# A nanobody at the surface of a VapC toxin

The target, a type II toxin-antitoxin system VapC family toxin from the PVC group: MILIDSTKYITWMRQGRNPVALLVPSLTTGELLTCGIVRIEVLRGVIKPKAKAELTRFFDIIPEIPLTSVLLREAAELAWTLDRQGQVLPLSDLIIATCAKRAGATVITEDLHFRQIPGLKLRADL

The starting nanobody: QVQLAESGGGLVQPGGSLRLSCSASGGTGIVIAMGWYRQAPGKQRELVASILIFMPEYTNYADSVKGRFTISRDNVEKRVYLEMNNLKPEDTAVYYCNAGYTIGQYWGQGTQVTVSS

Predicted structure:
């Protein structure tokens, strides 16, 4: 199972690559997950209406890890613990990481903040 | 329980054509993708082609079949087709329909395709 962080989507789009086409194989094999934070961060940055419409359709079919009260409590405990260690991370990274840990998923990301989260599986590329 | 019904295999000469069909029925959940895998004797099962059911403009093909095989979806039914053209002896295998649901993957019984002169 893999969870693609927003930074990968943004990097692919900046490179002129289509994230939907790149991720179809992972979706087809049942390996791809997402969470609502990634959906929001990616879609808010898409300027062209056709690209936004295509990505919206794609996010609508990816199995999504729900942002439940229990999950958010776990993210709050993670944030509190890391803060006491002097490691203040973005809220989005904490939630994405908590989603991935609950699903046993590897986070695909270029964001180095994730390296500070204990027990998180990380990979730079598909 | 999800059931996959496959048809269309057989014996054909090199350069010939075949059309495989697969339909999905039963079960709960949403079908995300359907496609075809193949397995020749002594080899691992490999992807041949796949299509996203709700975004059918997105297809995936093995390099060895690009330009010769075409996967498509029936707009009315949960059915996919594999049009296989310019068949080669190396295409000889058992072809398995695959359906990916939100909660798992399901496989057909397999249909034999034999390309021989």
């Amino acid at each position: 199972m893999i969870l693609i962080d927003s930074t990968k989507y943004i990097t692919w789009m900046r490179q002129g690559r289509n994230p939907v086409a790149l991720l179809v194989p992972s979706l087809t094999t049942g390996e791809l997950l997402t969470c609502g934070i990634v959906r929001i961060e990616v879609l808010r940055g898409v300027i062209k209406p056709k690209a936004k419409a295509e990505l919206t359709r794609f996010f609508d079919i990816i199995p999504e890890i729900p942002l439940t009260s229990v999950l958010l409590r776990e993210a709050a405990e993670l944030a509190w613990t890391l803060d006491r260690q002097g490691q203040v991370l973005p809220l989005s990274d904490l939630i994405i990481a908590t989603c991935a840990k609950r699903a046993g998923a590897t986070v695909i990301t270029e964001d180095l903040h994730f390296r500070q989260i204990p027990g998180l599986k990380l990979r730079a590329d598909l | 329980q999800v059931q996959l019904a496959e048809s269309g295999g057989g014996l054909v000469q090199p350069g010939g054509s075949l059309r495989l069909s697969c339909s999905a029925s039963g079960g709960t959940g949403i079908v995300i993708a359907m496609g075809w895998y193949r397995q020749a004797p002594g080899k691992q099962r490999e992807l041949v082609a796949s299509i996203l059911i709700f975004m059918p403009e997105y297809t995936n093909y093995a390099d060895s079949v690009k330009g010769r095989f075409t996967i498509s979806r029936d707009n009315v039914e949960k059915r996919v087709y594999l049009e296989m053209n310019n068949l080669k002896p190396e295409d000889t295998a058992v072809y398995y329909c695959n359906a990916g649901y939100t909660i798992g993957q399901y496989w057909g019984q397999g249909t034999q395709v034999t390309v021989s002169s």

The site is largely helical. One target stretch runs from Asn18 through Val24, Pro25, Leu27, Thr28 and Thr29 into a loop at Gly30. Another supplies Glu54, Arg57, Phe58, Ile61 and Pro63.

Every effect here comes from comparing modelled interfaces, so structures and outcomes alike are computed, not measured. Each candidate is compared with the parent sequence, the best design so far. Residues belong to the binder unless assigned to the target, and numbering is sequential along each chain rather than by an antibody scheme.

## Contacts with target Arg57 and Thr29

What happens on mutating glutamate 57 to alanine in CDR2?

Prediction: Computed binding goes down sharply. Glu57 forms a salt bridge with target Arg57, while lying near the like charge of target Glu54. With alanine, the nanobody cannot be placed reliably, so the contacts cannot show whether the missing bridge is responsible. Glu57 stays.

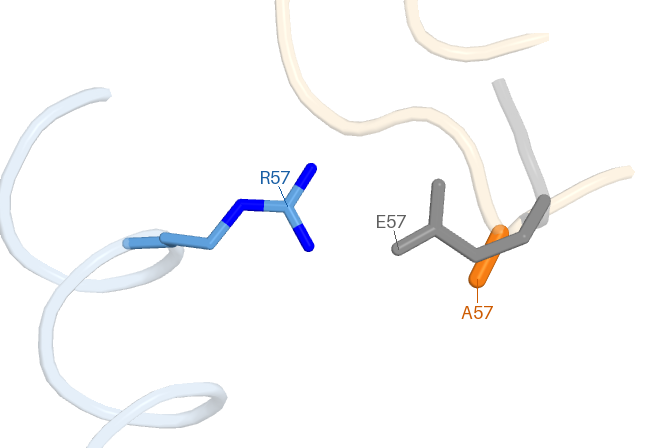
Glutamate 57 (gray) to alanine (orange) beside target Arg57 (blue), with the candidate laid onto the parent's pose. These views use one predicted model apiece and draw its polar contacts as dashes; only those that persist from model to model count as bonds in the text.

How does changing glutamine 105 to serine in CDR3 affect the design?

Prediction: This is a far better predicted binder, and it becomes the parent sequence. Glutamine hydrogen-bonds to the backbone of target Thr28 and Thr29; serine keeps only the bond and packing with Thr29. Elsewhere, Ala33 gains contact with target Leu27, Tyr37 bonds to target Thr28, and Leu47 meets target Pro25, although Met55 and Tyr58 lose some contacts. The shorter side chain may let the framework settle closer.

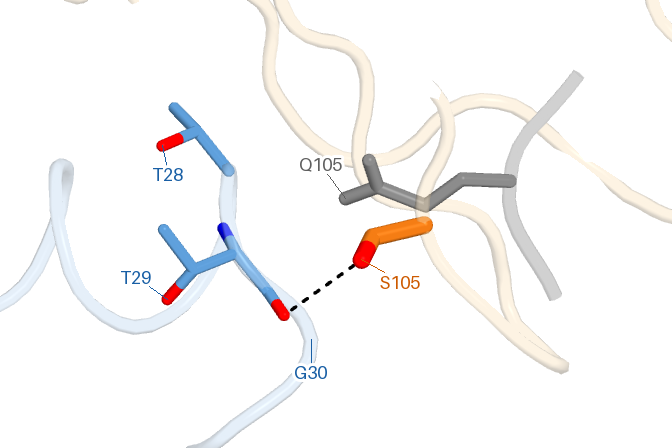
Glutamine 105 to serine, with target Thr28, Thr29 and Gly30.

## Around target Thr28

What follows from pairing alanine 33 to leucine with glycine 35 to alanine in CDR1?

Prediction: Computed binding drops steeply, and neither mutation is kept. Ala33 rests against target Leu27 and Thr28, and Gly35 grazes that threonine. The candidate has no dependable modelled placement. Crowding is plausible, since both residues grow, but neither can be blamed alone.

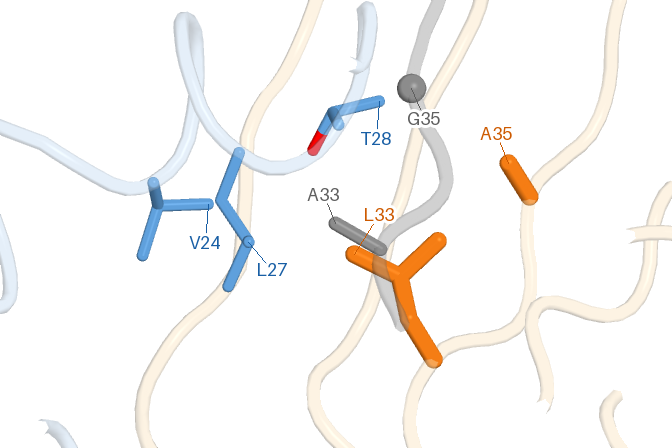
Alanine 33 to leucine and glycine 35 to alanine, with target Val24, Leu27 and Thr28.

In CDR3, what is the effect of asparagine 98 to glutamine?

Prediction: The candidate is a poorer predicted binder, so Asn98 remains. Asparagine hydrogen-bonds to both the backbone and side chain of target Thr28. Glutamine lies against target Thr28 and Thr29 without those bonds, and Tyr37 also loses its bond to Thr28. The extra methylene probably carries the amide out of position.

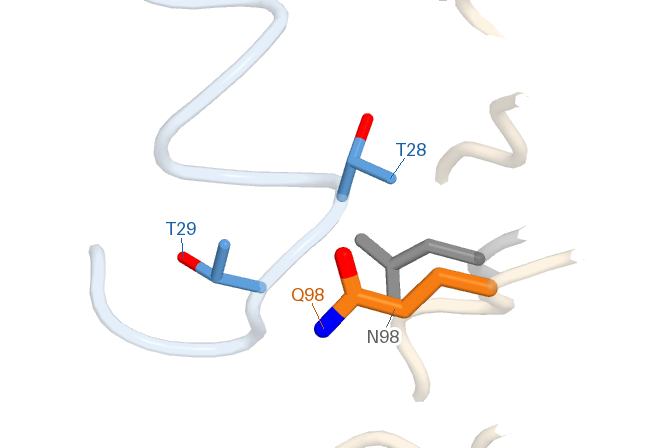
Asparagine 98 to glutamine, with target Thr28 and Thr29.

How does glycine 100 to aspartate fare in the same loop?

Prediction: Computed binding goes down a long way, and glycine is retained. Gly100 makes a backbone-to-backbone hydrogen bond with target Thr28, whereas the candidate yields no trustworthy complex. Such a close approach may leave little room for a side chain.

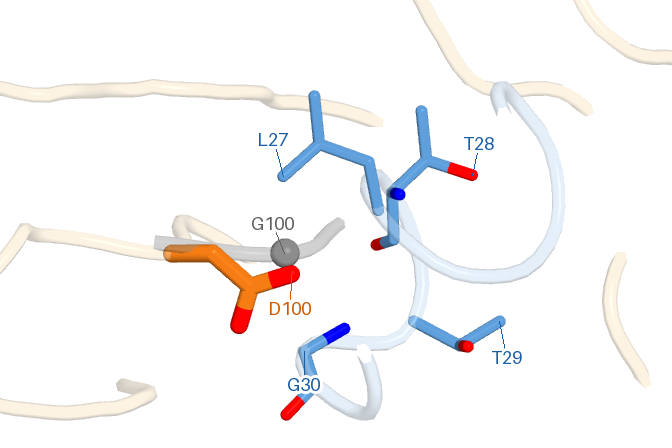
Glycine 100 to aspartate, with target Leu27 through Gly30.

## The CDR2 and CDR3 loops

Back in CDR2, what does glutamate 57 to glycine do?

Prediction: Computed binding is about unchanged, and the parent sequence stands. The salt bridge to target Arg57 disappears, and glycine makes no lasting contact. Phe54 gains packing on target Ile61 as Leu52 loses it, among other exchanges. The bridge therefore seems dispensable here. Glycine may permit a loop shape that alanine does not, though the two are tested in different parents.

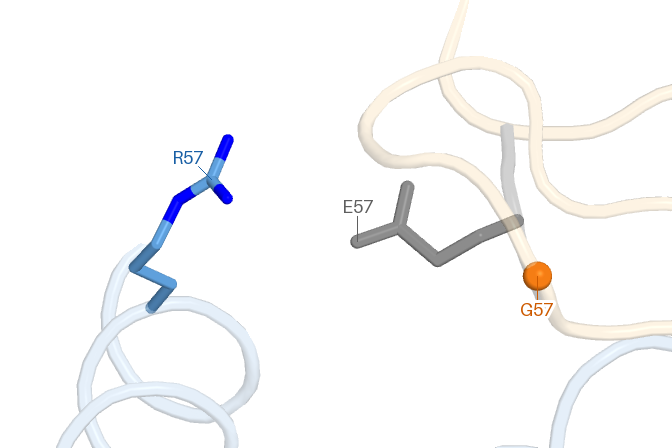
Glutamate 57 to glycine, with target Arg57.

What comes of alanine 99 to serine in CDR3?

Prediction: Computed binding goes down, so alanine stays. Either residue only brushes target Thr28, and the contacts do not explain the decline.

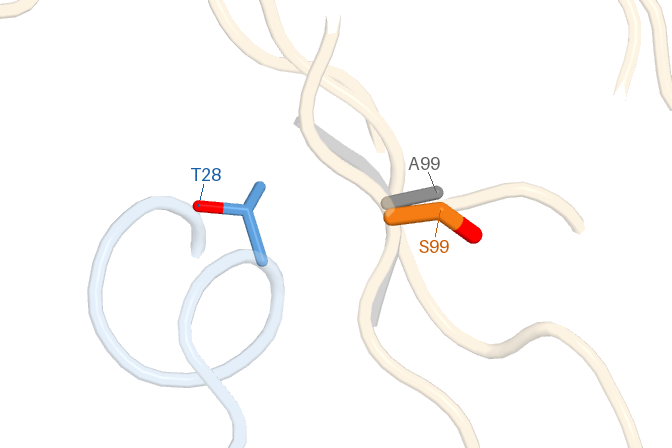
Alanine 99 to serine, with target Thr28.

How does the interface respond to serine 105 to histidine?

Prediction: The result is a much poorer predicted binder, and Ser105 is kept. Histidine preserves the packing and backbone hydrogen bond at target Thr29. However, the contacts that Ala33, Tyr37 and Leu47 gain with serine vanish, and some starting contacts return. Like glutamine, histidine may be too large to let the framework approach.

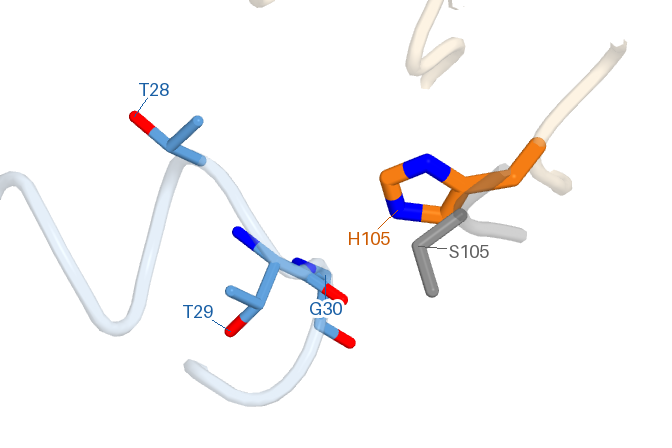
Serine 105 to histidine, with target Thr28, Thr29 and Gly30.

What about threonine 102 to glycine, in the middle of CDR3?

Prediction: Computed binding goes up, and Gly102 joins the parent sequence. Threonine only skims target Pro63, and glycine is just as lightly engaged with target Gly30, Glu31 and Pro63. Its neighbours change more: Ile103 replaces Ile32 against target Pro63, and Gly104 forms a backbone hydrogen bond with target Gly30. Added flexibility may help the loop fit, even though Asn98 and Ser105 give up some hydrogen bonding.

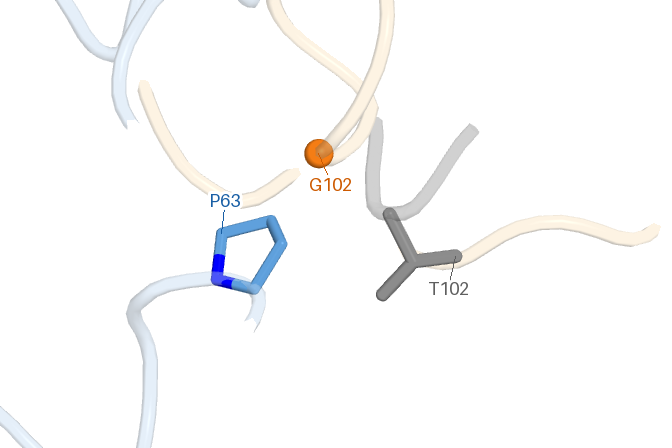
Threonine 102 to glycine, with target Pro63.

What results when glutamate 57 to glycine accompanies serine 105 to glutamine?

Prediction: The pair gives a poorer predicted binder and is dropped. Gln105 lies against target Thr29 as serine does, but the bridge to target Arg57 goes, and Leu52 leaves target Leu27 and Phe58. The earlier single mutations make glutamine the likelier cause, though this candidate does not separate them.

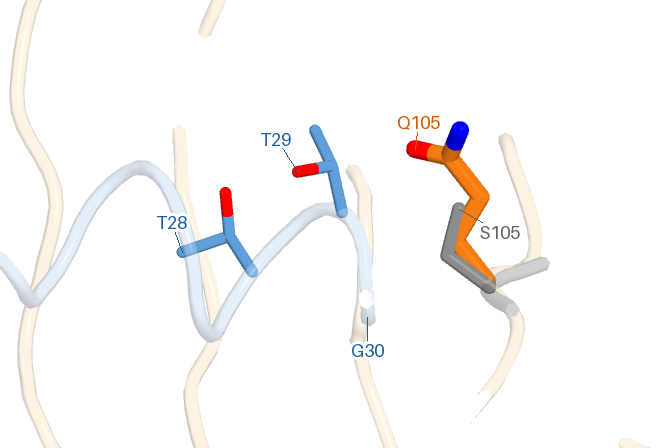
Serine 105 to glutamine, with target Thr28, Thr29 and Gly30.

## The target surface around Leu27 and Ile61

In CDR1, what follows from alanine 33 to proline?

Prediction: Computed binding falls far below the parent's, and Ala33 stays. Alanine fits against target Leu27 and Thr28; with proline, no convincing arrangement emerges. The ring adds bulk and removes a backbone hydrogen-bond donor, and either could disturb this spot.

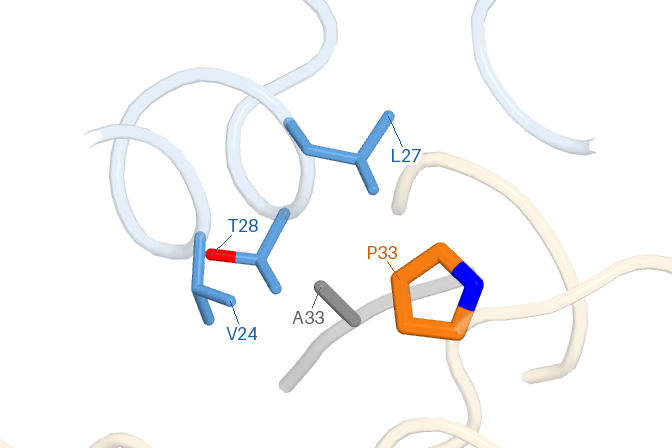
Alanine 33 to proline, with target Val24, Leu27 and Thr28.

How do phenylalanine 54 to lysine and glutamate 57 to glycine perform together in CDR2?

Prediction: They make a better predicted binder, and both enter the parent sequence. Phe54's backbone hydrogen bond and Glu57's salt bridge, both to target Arg57, give way to packing of Lys54 and Met55 on target Ile61. Leu52 loses some packing, and Gly104 its bond to target Gly30. Lysine's hydrocarbon stem may suit the isoleucine, but lysine is never tested alone, so the gain belongs to the pair.

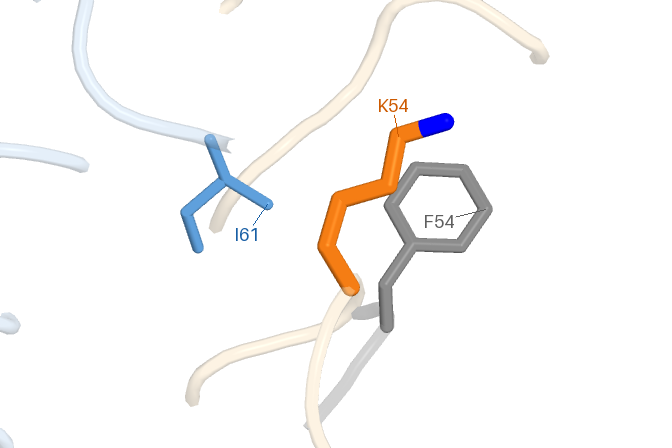
Phenylalanine 54 to lysine, with target Ile61.

What is the combined effect of isoleucine 32 to valine in CDR1 and leucine 52 to phenylalanine in CDR2?

Prediction: Computed binding holds roughly level, and neither mutation is adopted. Valine keeps isoleucine's contact with target Leu27. Leu52 meets target Val24 and Ile61, while the aromatic ring also reaches target Val20, Leu27 and Phe58. Broader hydrophobic contact thus brings no net benefit, although the mutations could be offsetting each other.

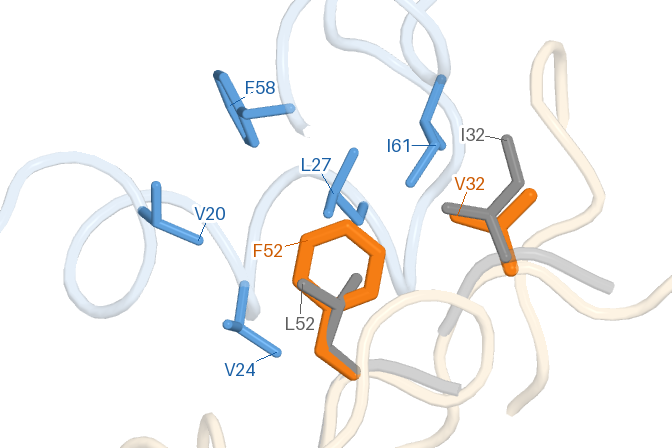
Leucine 52 to phenylalanine and isoleucine 32 to valine, with target Val20, Val24, Leu27, Phe58 and Ile61.

Also in CDR2, what does isoleucine 51 to tryptophan bring?

Prediction: Computed binding goes down heavily, leaving Ile51 in place. Both side chains scarcely reach target Val24, and Asn60 loses its packing on target Pro25. That hardly explains so large an effect; tryptophan may instead disrupt the nanobody's own packing.

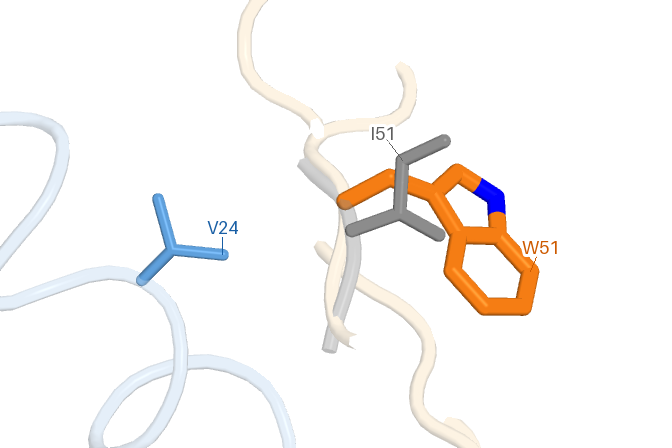
Isoleucine 51 to tryptophan, with target Val24.

How does CDR3 respond to glycine 100 to leucine plus glycine 104 to threonine?

Prediction: This candidate is a poorer predicted binder, and both glycines remain. Leu100 presses against target Thr28 and Gly30 but lacks glycine's backbone bond, while Thr104 loses a light touch on target Thr29 and Gly30. Ala33, Tyr37 and Leu47 lose contacts despite new packing elsewhere. Added bulk may unseat the framework, though neither mutation is isolated.

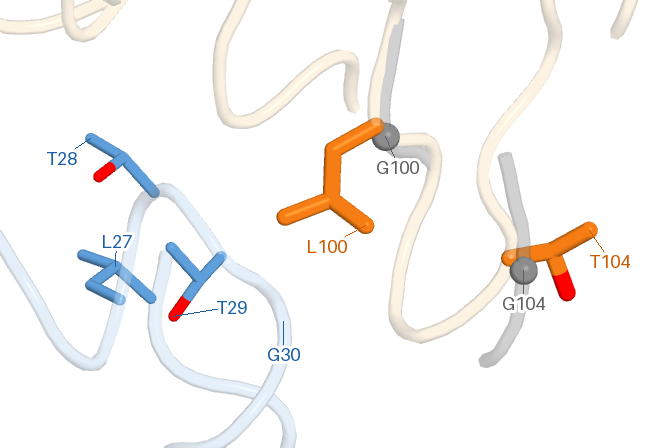
Glycine 100 to leucine and glycine 104 to threonine near target Leu27 through Gly30, with the parent laid onto the candidate's pose.

What happens with alanine 33 to phenylalanine?

Prediction: Computed binding goes down greatly, and alanine is retained. Phenylalanine still meets target Leu27 and Thr28, but the nanobody shifts. Ser50 bonds to target Thr28 in place of Tyr37, Leu47 leaves target Pro25, and Asn60 loses its bond to target Ala21. Together with the leucine and proline candidates, this suggests a tight size limit.

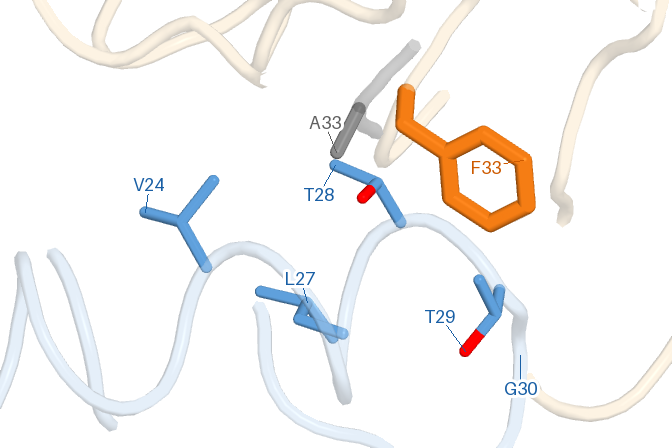
Alanine 33 to phenylalanine, with target Val24 and Leu27 through Gly30.

## The whole interface

The best design overall is a far better predicted binder than the start, and its interface is modelled with confidence. It carries phenylalanine 54 to lysine, glutamate 57 to glycine, threonine 102 to glycine and glutamine 105 to serine.

Its sequence: QVQLAESGGGLVQPGGSLRLSCSASGGTGIVIAMGWYRQAPGKQRELVASILIKMPGYTNYADSVKGRFTISRDNVEKRVYLEMNNLKPEDTAVYYCNAGYGIGSYWGQGTQVTVSS

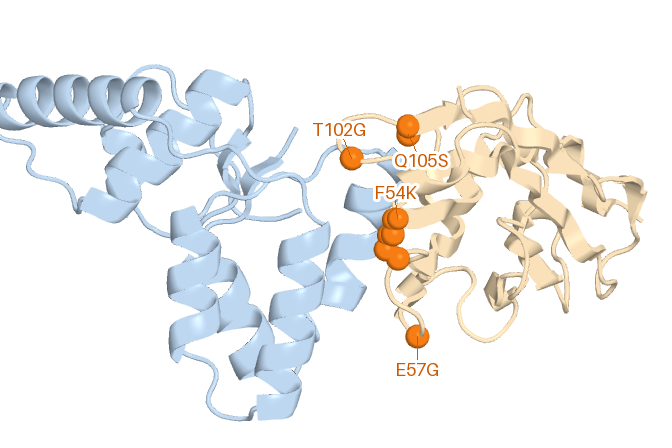
The final complex, with the target pale blue, the binder pale orange and side chains that differ from the start as orange spheres.

The predictions favor a close fit around target Thr28, with hydrogen bonds from Tyr37, the short amide of Asn98 and the backbone of Gly100. They prefer small residues nearby: alanine at 33 and 99, glycine at 102 and serine at 105. Framework residues Leu47 and Asn60 cover target Pro25.

The remaining modelled interface relies largely on nonpolar packing: Ile32 on target Leu27, Leu52 on target Val24, and Ile103 on target Met1 and Pro63. Tyr58 adds packing on target Val20 and a hydrogen bond to target Glu54. Lys54 and Met55 against target Ile61, accompanied by Gly57, are favored over the salt-bridged arrangement.

The predictions argue against larger residues at 33, 51, 100 and 105, a longer amide at 98, serine at 99 and alanine at 57. They give particular reason to distrust new contacts that come at the cost of Tyr37's bond to target Thr28.